# Antibody Fv design against a PDZ domain-containing protein

Target, the PDZ domain-containing protein from Acidipila sp. EB88: MAEFFGVHTRGGLLVTVVNAGSPAANAGLAAGDVIVRASNRPVNSRSALAHAIRIGKGDAIPLAVLRDHREFILTLLPEKRKKF

Starting Fv, numbered sequentially along each chain: VH: EVQLVQSGAEVKKPGESLNISCKASGYNFALYPIAWVRQLPGKGLEWMGIIFALFDFIRYSPSFQGQVTISADKSISTAYLQWRSLKASDSAVYYCARFLGVSGPKILWGRGTLVTVSS VL: QSVLTQPPSVSGAPGQRVTISCAGSSSNIGAGNNVYWYQQLPGTAPKLLIYGSSNRASGVPDRFSGSKSGTSASLAITGLQAEDEADYYCQSYDFKSPTVLVFGTGTKVTVL

A model of the two together, with the target as the first chain:
Amino acid sequence: MAEFFGVHTRGGLLVTVVNAGSPAANAGLAAGDVIVRASNRPVNSRSALAHAIRIGKGDAIPLAVLRDHREFILTLLPEKRKKF
Amino acid sequence: EVQLVQSGAEVKKPGESLNISCKASGYNFALYPIAWVRQLPGKGLEWMGIIFALFDFIRYSPSFQGQVTISADKSISTAYLQWRSLKASDSAVYYCARFLGVSGPKILWGRGTLVTVSS
Amino acid sequence: QSVLTQPPSVSGAPGQRVTISCAGSSSNIGAGNNVYWYQQLPGTAPKLLIYGSSNRASGVPDRFSGSKSGTSASLAITGLQAEDEADYYCQSYDFKSPTVLVFGTGTKVTVL
């Protein structure tokens, strides 16, 4: 999990809290950001994001994010918990 | 193996066009950003711009906006840096580099492409 | 356009310690963004030396160390050796920059 709390909105997933030291914090995600896509899939819920992360199998997850009326791409590197 | 292979050195005249390439292998090209970096003779490293191929998302440093075109072809895992009309002041080494967001150890540099533009 | 400021050059005798400063701002290093250091030997591509502000890349000797505090970062080289003569660049992230990327101005290390 990316270690943040977010709320569904019509425009995407609004980030409300980002835990310090988390993959989300390390990717540069901040409270007030709206995640609109992950790995080229629309995202409007935490479950949609979790699904994108799971499909990525530990590889990088590009996030399209709106901040201060600007679009950024942030690269999320999930924590790897894979066996062996 | 994970690598970035840049196209070979170029000797060009002012006014000519140029397209140099950076071919990625050993990883999923679309998921990682590629940045282009210029190094003028005897000078430091300068960001030119960055591309996230998955989203067709391109951003230029202000000094390079309108001066070059950055693009990518995901089907062959290749990023490009293009000039419509070269100037002598474009003589430099150009690096492509894969960067991972704001964190992480997966930073990878190409070996550079020397571009010489002279009359 | 944002830039991280480094001294143009530093020098030291073999065996000495040198430090390279990397001065940023509240929008980059001061925002808590990680700092990276690259070593560039003459005629070669830059090589990753330090990532995540203080972690050495694979194969980098432990005489290289990185740190950050406030809006600045520092690279220290202890036990200076002739092969350490190179250009060194810090790098961080700045979300006020269109590319999000910001380089240091570069420091030439000379071994006396």
């Amino acid at each position: 999990m990316a270690e943040f709390f977010g709320v569904h909105t019509r425009g995407g997933l609004l980030v409300t809290v980002v835990n310090a030291g988390s993959p989300a914090a390390n990717a540069g995600l901040a409270a007030g950001d709206v995640i609109v896509r992950a790995s080229n899939r629309p995202v409007n819920s935490r479950s949609a994001l979790a699904h994108a992360i799971r499909i990525g199998k530990g590889d990088a997850i590009p996030l399209a994010v709106l901040r201060d009326h600007r679009e950024f791409i942030l690269t999320l590197l999930p924590e790897k918990r894979k066996k062996f | 193996e994970v690598q970035l292979v840049q196209s070979g050195a170029e000797v060009k005249k002012p006014g000519e066009s140029l397209n140099i390439s950076c071919k990625a292998s050993g990883y999923n090209f679309a998921l990682y950003p590629i940045a282009w970096v210029r190094q003028l003779p005897g000078k430091g490293l300068e960001w030119m711009g960055i591309i996230f191929a998955l989203f067709d998302f391109i951003r230029y440093s202000p000094s390079f906006q309108g001066q070059v075109t950055i693009s990518a072809d995901k089907s062959i895992s290749t990023a490009y840096l293009q000039w419509r009309s070269l100037k002598a002041s474009d003589s430099a080494v150009y690096y492509c580099a894969r960067f991972l967001g704001v964190s992480g150890p997966k930073i990878l540099w190409g070996r550079g492409t020397l571009v010489t533009v002279s009359s | 356009q944002s830039v991280l400021t480094q001294p143009p050059s530093v020098s030291g005798a073999p065996g000495q310690r040198v430090t390279i400063s990397c001065a940023g701002s509240s929008s980059n290093i001061g925002a808590g963004n990680n700092v990276y250091w690259y070593q560039q030997l003459p005629g070669t591509a830059p090589k990753l030396l330090i990532y995540g502000s203080s972690n050495r890349a694979s194969g980098v000797p432990d005489r290289f160390s990185g740190s950050k505090s406030g809006t600045s970062a520092s690279l220290a080289i202890t036990g200076l050796q002739a092969e350490d003569e190179a250009d060194y660049y810090c790098q961080s992230y700045d979300f006020k920059s269109p590319t999000v990327l910001v380089f240091g101005t570069g420091t030439k290390v000379t071994v006396l």

All structures and binding outcomes here are computed predictions, and none has been checked by experiment.

Trial 1. The edit is VH glycine 104 to threonine, in CDR-H3, where the glycine makes no consistent contact with the target. By the model, the variant is more likely to bind than the starting design, and it becomes the incumbent. Thr104 rests against target Leu77, and nearby VH Val102 now reaches that leucine too. Threonine probably helps by offering a small nonpolar surface where glycine has no side chain, and it may also steady the loop.

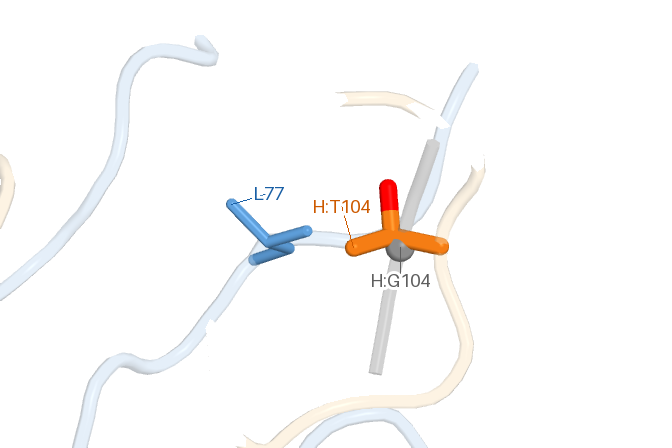
VH glycine 104 to threonine beside target Leu77, with the old side chain gray, the new one orange and target residues blue. Dashes in these pictures mark polar contacts in a single prediction; the text counts only contacts that most of the models share.

Trial 2. VH proline 33 goes to glutamine in CDR-H1. The proline only grazes target Thr75. Binding becomes far less likely in the model, so the incumbent stays. Gln33 makes no more than glancing contact with target Ile73 and Thr75, while VH Leu31 loses its contact with target Asp59. Since proline restricts the backbone, its value here may lie in holding the loop so that its neighbors meet the target.

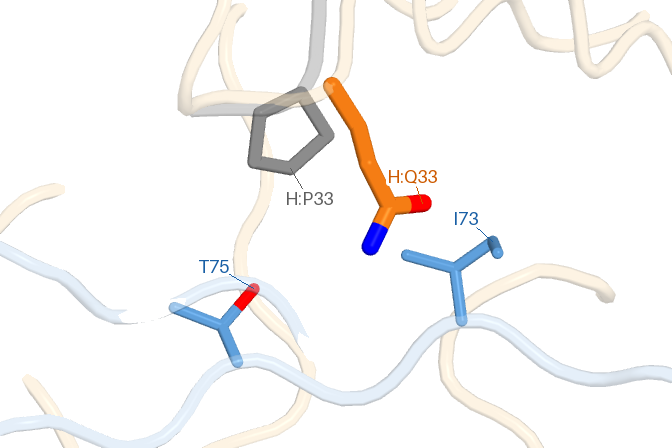
VH proline 33 to glutamine, with target Ile73 and Thr75.

Trial 3. This trial combines VH phenylalanine 57 to leucine, VH arginine 59 to valine and VL proline 98 to valine. In the incumbent, Phe57 lies against target Ile73, Arg59 brushes target Glu71, and Pro98 meets target Leu74. The model rates the variant much less likely to bind, and the edits are dropped. Leu57 still reaches Ile73, but neither valine holds a contact. VH Phe55 also loses target Leu63, and VL Thr99 loses target Ile73. Coverage of the strand from Glu71 to Leu74 thins, which plausibly explains the result, though no single edit can be blamed.

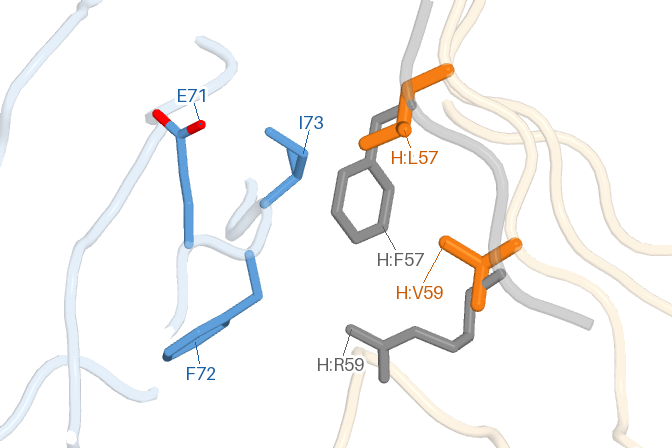
VH phenylalanine 57 to leucine and arginine 59 to valine, with target Glu71, Phe72 and Ile73.

Trial 4. The edit is VH phenylalanine 55 to proline. This CDR-H2 ring spans target Arg37, Asn40, Pro62, Leu63, Ala64 and Ile73. With proline the Fv is far less likely to bind, by the model, and the incumbent stands. No reliable arrangement of the complex emerges, so there are no new contacts to read. A proline is probably too short to cover this broad patch across the target's strands, and it may distort the loop as well.

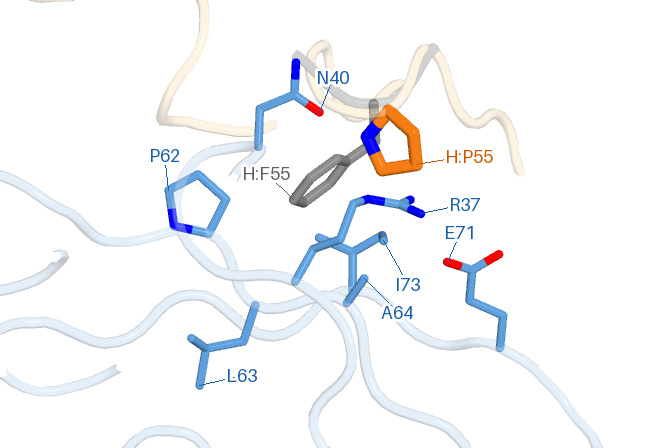
VH phenylalanine 55 to proline, overlaid on the incumbent's pose, with target Arg37, Asn40, Pro62, Leu63, Ala64, Glu71 and Ile73.

Trial 5. VH leucine 54 goes to serine. The leucine, also in CDR-H2, sits against target Ser39, Asn40 and Pro62. The modeled likelihood of binding falls sharply, and Leu54 stays. The variant cannot be placed on the target with confidence. Serine is small and polar, so it likely gives up the nonpolar contact that leucine makes with the ring of Pro62 and the adjoining loop.

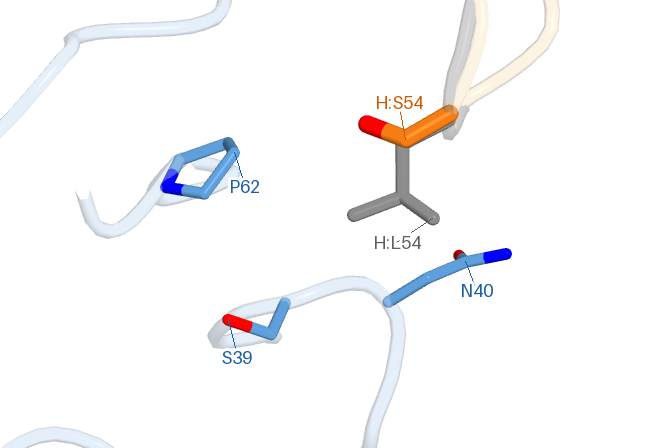
VH leucine 54 to serine, with target Ser39, Asn40 and Pro62.

Trial 6. In CDR-H1, VH leucine 31 goes to tryptophan. The leucine touches target Asp59 and Pro62. By the model, this variant is much less likely to bind than the incumbent, and it is set aside. Its position on the target is too uncertain to assign contacts. Tryptophan keeps the side chain largely nonpolar, so the likelier difficulty is fitting its bulky double ring into the space that leucine occupies.

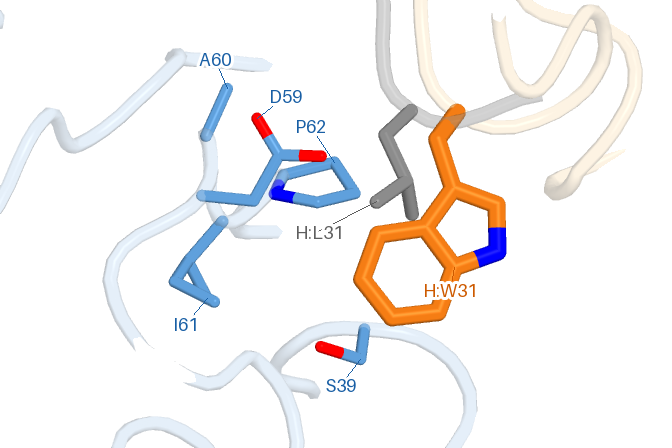
VH leucine 31 to tryptophan, with target Ser39, Asp59, Ala60, Ile61 and Pro62.

Trial 7. The edit is VH leucine 54 to histidine, again replacing the side chain that meets target Ser39, Asn40 and Pro62. The model makes binding far less likely, leaving the incumbent unchanged. It finds no dependable binding geometry. Histidine restores the bulk that serine lacks but is still polar, so the two trials together suggest that size alone is insufficient and that this spot favors a hydrophobic side chain.

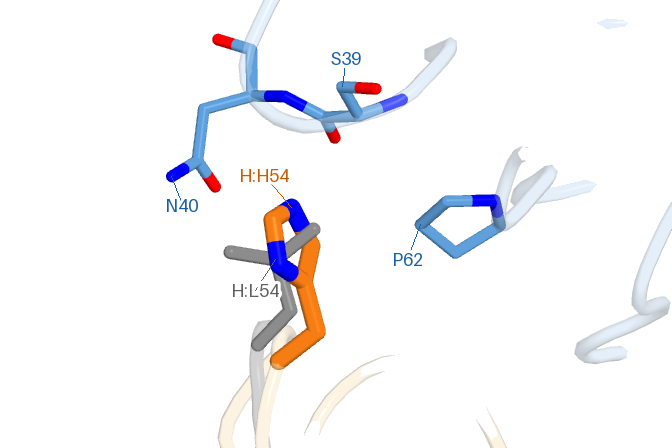
VH leucine 54 to histidine, with target Ser39, Asn40 and Pro62.

Trial 8. Three VH edits come together: proline 33 to valine, leucine 54 to isoleucine and phenylalanine 55 to leucine. Pro33 skims target Thr75, Leu54 meets target Ser39, Asn40 and Pro62, and Phe55 covers the patch that includes target Arg37, Ala64 and Ile73. The combination is much less likely to bind, by the model, and is not kept. The complex has no trustworthy pose. All the replacements are hydrophobic, which suggests that shape matters too: isoleucine branches closer to the backbone, leucine lacks a flat ring, and valine loosens the restraint of proline. Their separate effects are unknown.

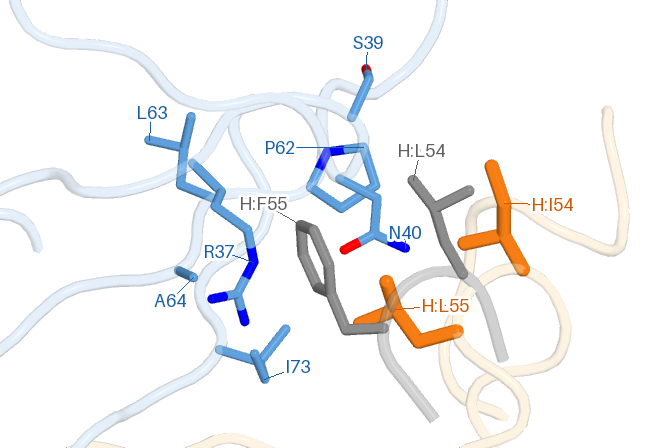
VH phenylalanine 55 to leucine and leucine 54 to isoleucine, with target Arg37, Ser39, Asn40, Pro62, Leu63, Ala64 and Ile73.

Trial 9. VH valine 102 goes to proline in CDR-H3. The valine contacts target Asn26 and Ala27, in a helix, along with target Leu77. The model finds the variant more likely to bind, and it takes over as the incumbent, carrying Thr104 with it. Pro102 lies against target Ala27 and Gly28. Elsewhere, VH Phe57 gains contact with target Glu71, and VH Arg59 forms a hydrogen bond to that residue's backbone. Proline may fix the loop in a useful shape while keeping a compact nonpolar contact, and the distant gains hint at a small shift in how the Fv sits.

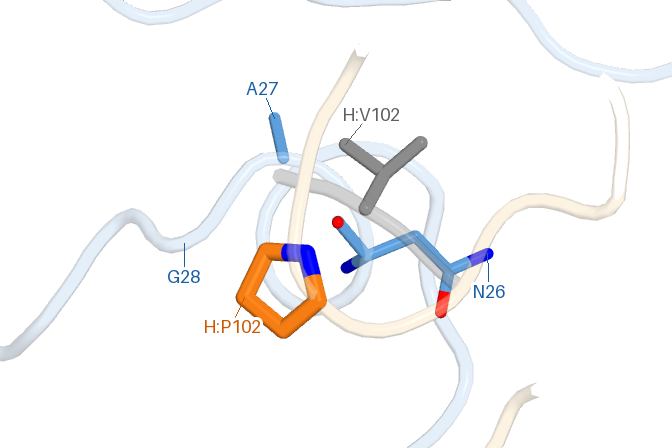
VH valine 102 to proline, with the earlier binder overlaid on the new pose, beside target Asn26, Ala27 and Gly28.

Trial 10. The edit is VH phenylalanine 52 to glutamine, at a CDR-H2 position that touches target Ile73. The variant is about as likely to bind as the incumbent, by the model, so Phe52 is retained. Gln52 reaches the same isoleucine. Its methylene groups may supply enough contact, which suggests that an aromatic ring is dispensable here.

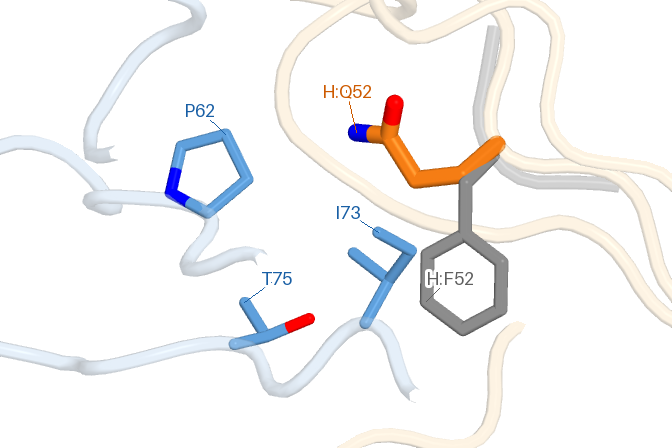
VH phenylalanine 52 to glutamine, with target Pro62, Ile73 and Thr75.

Trial 11. The edits are VH phenylalanine 55 to tyrosine, VH proline 102 to lysine and VL valine 100 to threonine. Phe55 occupies the broad patch around target Pro62, Pro102 meets target Ala27 and Gly28, and Val100 rests against target Phe72. Together they leave the Fv far less likely to bind in the model, and the incumbent holds. The prediction settles on no clear pose. Lysine puts a flexible, charged chain in place of a rigid ring, and threonine adds polarity beside Phe72. Either could be costly, but this trial cannot separate them from each other or from the tyrosine.

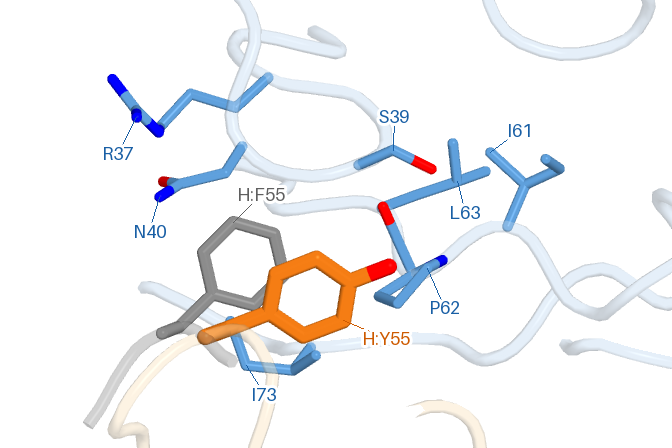
VH phenylalanine 55 to tyrosine, overlaid on the incumbent's pose, with target Arg37, Ser39, Asn40, Ile61, Pro62, Leu63 and Ile73.

Trial 12. In VH, tyrosine 32 goes to proline, phenylalanine 52 to arginine and leucine 54 to phenylalanine. Tyr32 hydrogen-bonds to target Asp59 and also touches target Ala60 and Leu77. Phe52 meets target Ile73, and Leu54 meets target Ser39, Asn40 and Pro62. The chance of binding drops steeply, by the model, and none of these edits is kept. No credible complex is predicted. Proline cannot reproduce the tyrosine's hydrogen bond, and arginine brings a charge next to a hydrophobic residue. Both are plausible causes, while the part played by Phe54 is unresolved.

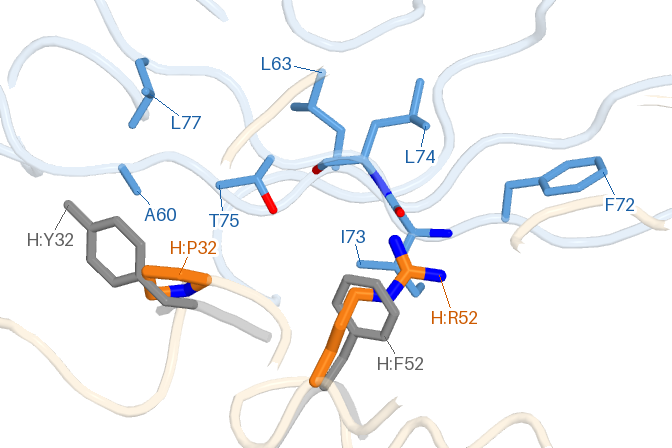
VH phenylalanine 52 to arginine and tyrosine 32 to proline, overlaid on the incumbent's pose, with target Ala60, Leu63, Phe72, Ile73, Leu74, Thr75 and Leu77.

Trial 13. VH phenylalanine 55 to tyrosine is paired with two CDR-L3 edits, VL phenylalanine 95 to asparagine and VL lysine 96 to tyrosine. Phe55 spans its patch around target Pro62. Phe95 touches target Arg67, Phe72 and Leu74 and makes a backbone hydrogen bond to target Arg70, which Lys96 only grazes. By the model, this variant is more likely to bind, and it becomes the incumbent with all three edits. Tyr55 keeps the old ring's contacts except Leu63 and adds hydrogen bonds to the target backbone at Ser39, Asn40 and Pro62. Asn95 gives up the aromatic packing but bonds through its backbone to Arg67, while Tyr96 both lies against Arg70 and hydrogen-bonds to it. VH Phe57 and VL Pro98 gain contact with target Phe72, and VH Arg59 loses its bond to target Glu71. The new hydrogen bonds and the removal of a positive charge near target arginines may all contribute, though no edit is isolated. Tyr55 is evidently compatible with this interface, which shifts suspicion in trial 11 toward its companions.

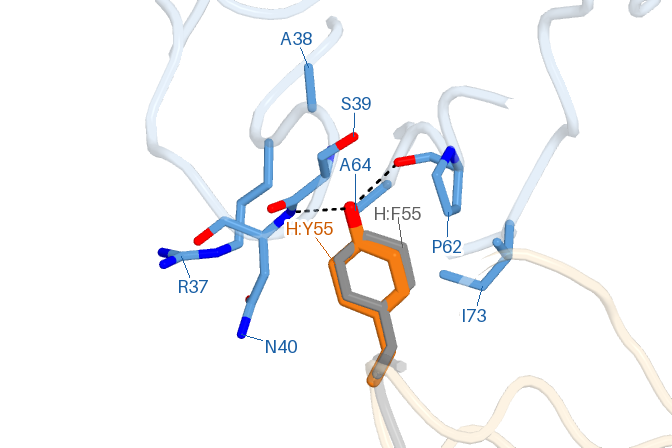
VH phenylalanine 55 to tyrosine, with target Arg37, Ala38, Ser39, Asn40, Pro62, Ala64 and Ile73.

Trial 14. The edits are VH phenylalanine 52 to glycine, VH phenylalanine 57 to glycine and VL threonine 99 to alanine. Phe52 contacts target Ile73, Phe57 contacts target Phe72 and Ile73, and Thr99 lightly touches both. The model judges the variant far less likely to bind, so the incumbent remains. Its placement on the target is unresolved. Stripping these side chains probably uncovers the hydrophobic strand, and the glycines may loosen CDR-H2. Unlike the glutamine in trial 10, glycine at 52 leaves no side chain to meet Ile73.

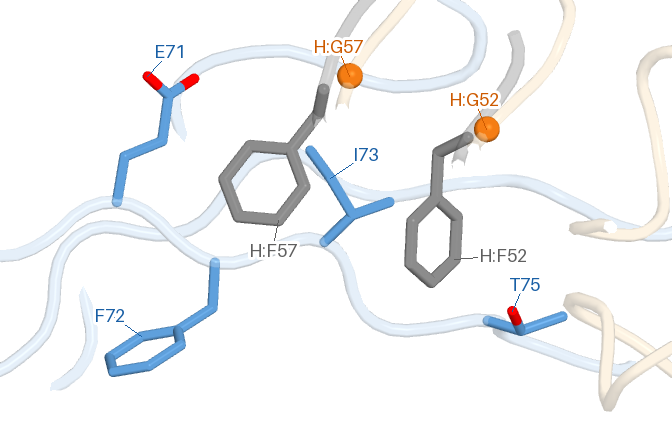
VH phenylalanine 57 to glycine and phenylalanine 52 to glycine, overlaid on the incumbent's pose, with target Glu71, Phe72, Ile73 and Thr75.

Trial 15. VH leucine 31 goes to phenylalanine, VH leucine 54 to phenylalanine and VL tyrosine 96 to arginine. Leu31 touches target Asp59 and Pro62, Leu54 touches target Ser39, Asn40 and Pro62, and Tyr96 engages target Arg70. This set is less likely to bind, by the model, and the incumbent is kept. Phe54 preserves the leucine's contacts. Phe31 meets target Ala60 and Pro62 and bonds through its backbone to target Thr75, while Arg96 trades the Arg70 contacts for a backbone hydrogen bond to target Arg67. VH Tyr32 loses target Asp59 altogether, and VH Tyr55 loses its bond to the target Asn40 backbone. New contacts from VH Tyr32, Tyr55 and Pro102 to target Leu77, Ser39 and Gly28, respectively, apparently do not compensate. The lost hydrogen bonds and a positive charge near the target's arginines are possible causes, but the edits cannot be judged individually.

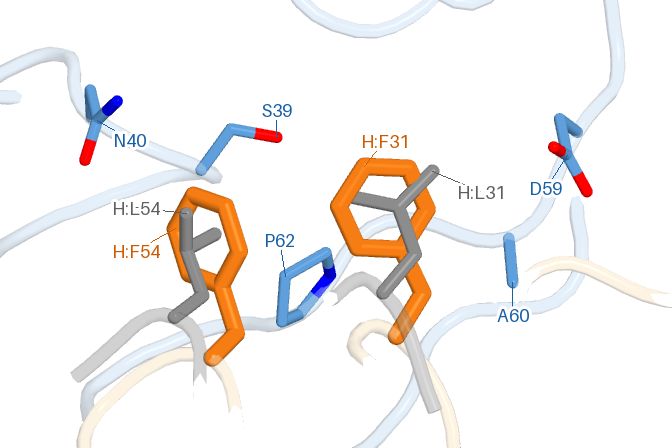
VH leucine 54 to phenylalanine and leucine 31 to phenylalanine, with target Ser39, Asn40, Asp59, Ala60 and Pro62.

The best design is the incumbent from trial 13, carrying VH Tyr55, Pro102 and Thr104 with VL Asn95 and Tyr96. By the model, it is far more likely to bind than the starting Fv, and its interface is predicted with confidence.

Final Fv: VH: EVQLVQSGAEVKKPGESLNISCKASGYNFALYPIAWVRQLPGKGLEWMGIIFALYDFIRYSPSFQGQVTISADKSISTAYLQWRSLKASDSAVYYCARFLGPSTPKILWGRGTLVTVSS VL: QSVLTQPPSVSGAPGQRVTISCAGSSSNIGAGNNVYWYQQLPGTAPKLLIYGSSNRASGVPDRFSGSKSGTSASLAITGLQAEDEADYYCQSYDNYSPTVLVFGTGTKVTVL

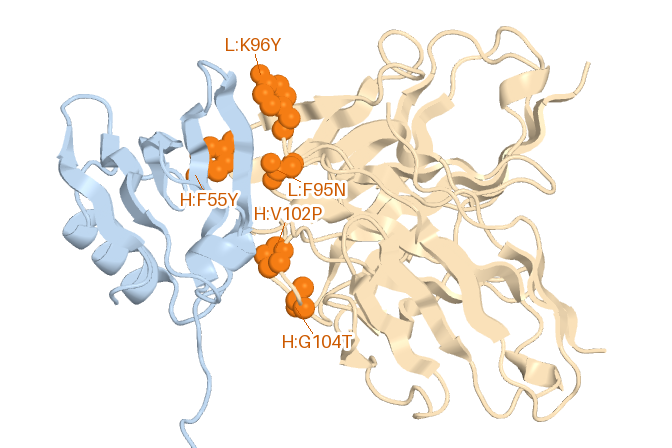
The final complex, with the target pale blue, the binder pale orange and side chains that differ from the start shown as orange spheres.

The predictions favor an interface built around target Pro62 and Ile73. At VH 55 they favor an aromatic ring, with tyrosine also able to hydrogen-bond to the target backbone. Beside it, VH 54 does best with hydrophobic leucine, while VH 52 and Phe57 cover the strand around target Ile73, with phenylalanine or glutamine serving at 52. In CDR-H1, the favored arrangement keeps Leu31, the rigid Pro33 and the hydrogen bond from Tyr32 to target Asp59.

At the edges, the predictions favor compact side chains in CDR-H3: Thr104 against target Leu77, and Pro102, which in the final model meets target Asn26, Thr75 and Leu77. In VL, the favored set has Asn95 and Tyr96 engaging target Arg67 and Arg70, with Pro98 against target Phe72 and Leu74. The clearest things to avoid are serine or histidine at VH 54, proline at VH 55, tryptophan at VH 31 and glutamine at VH 33. On the weaker evidence of combined edits, the predictions also disfavor uncovering target Phe72 and Ile73 or placing a positive charge at VH 52, VH 102 or VL 96.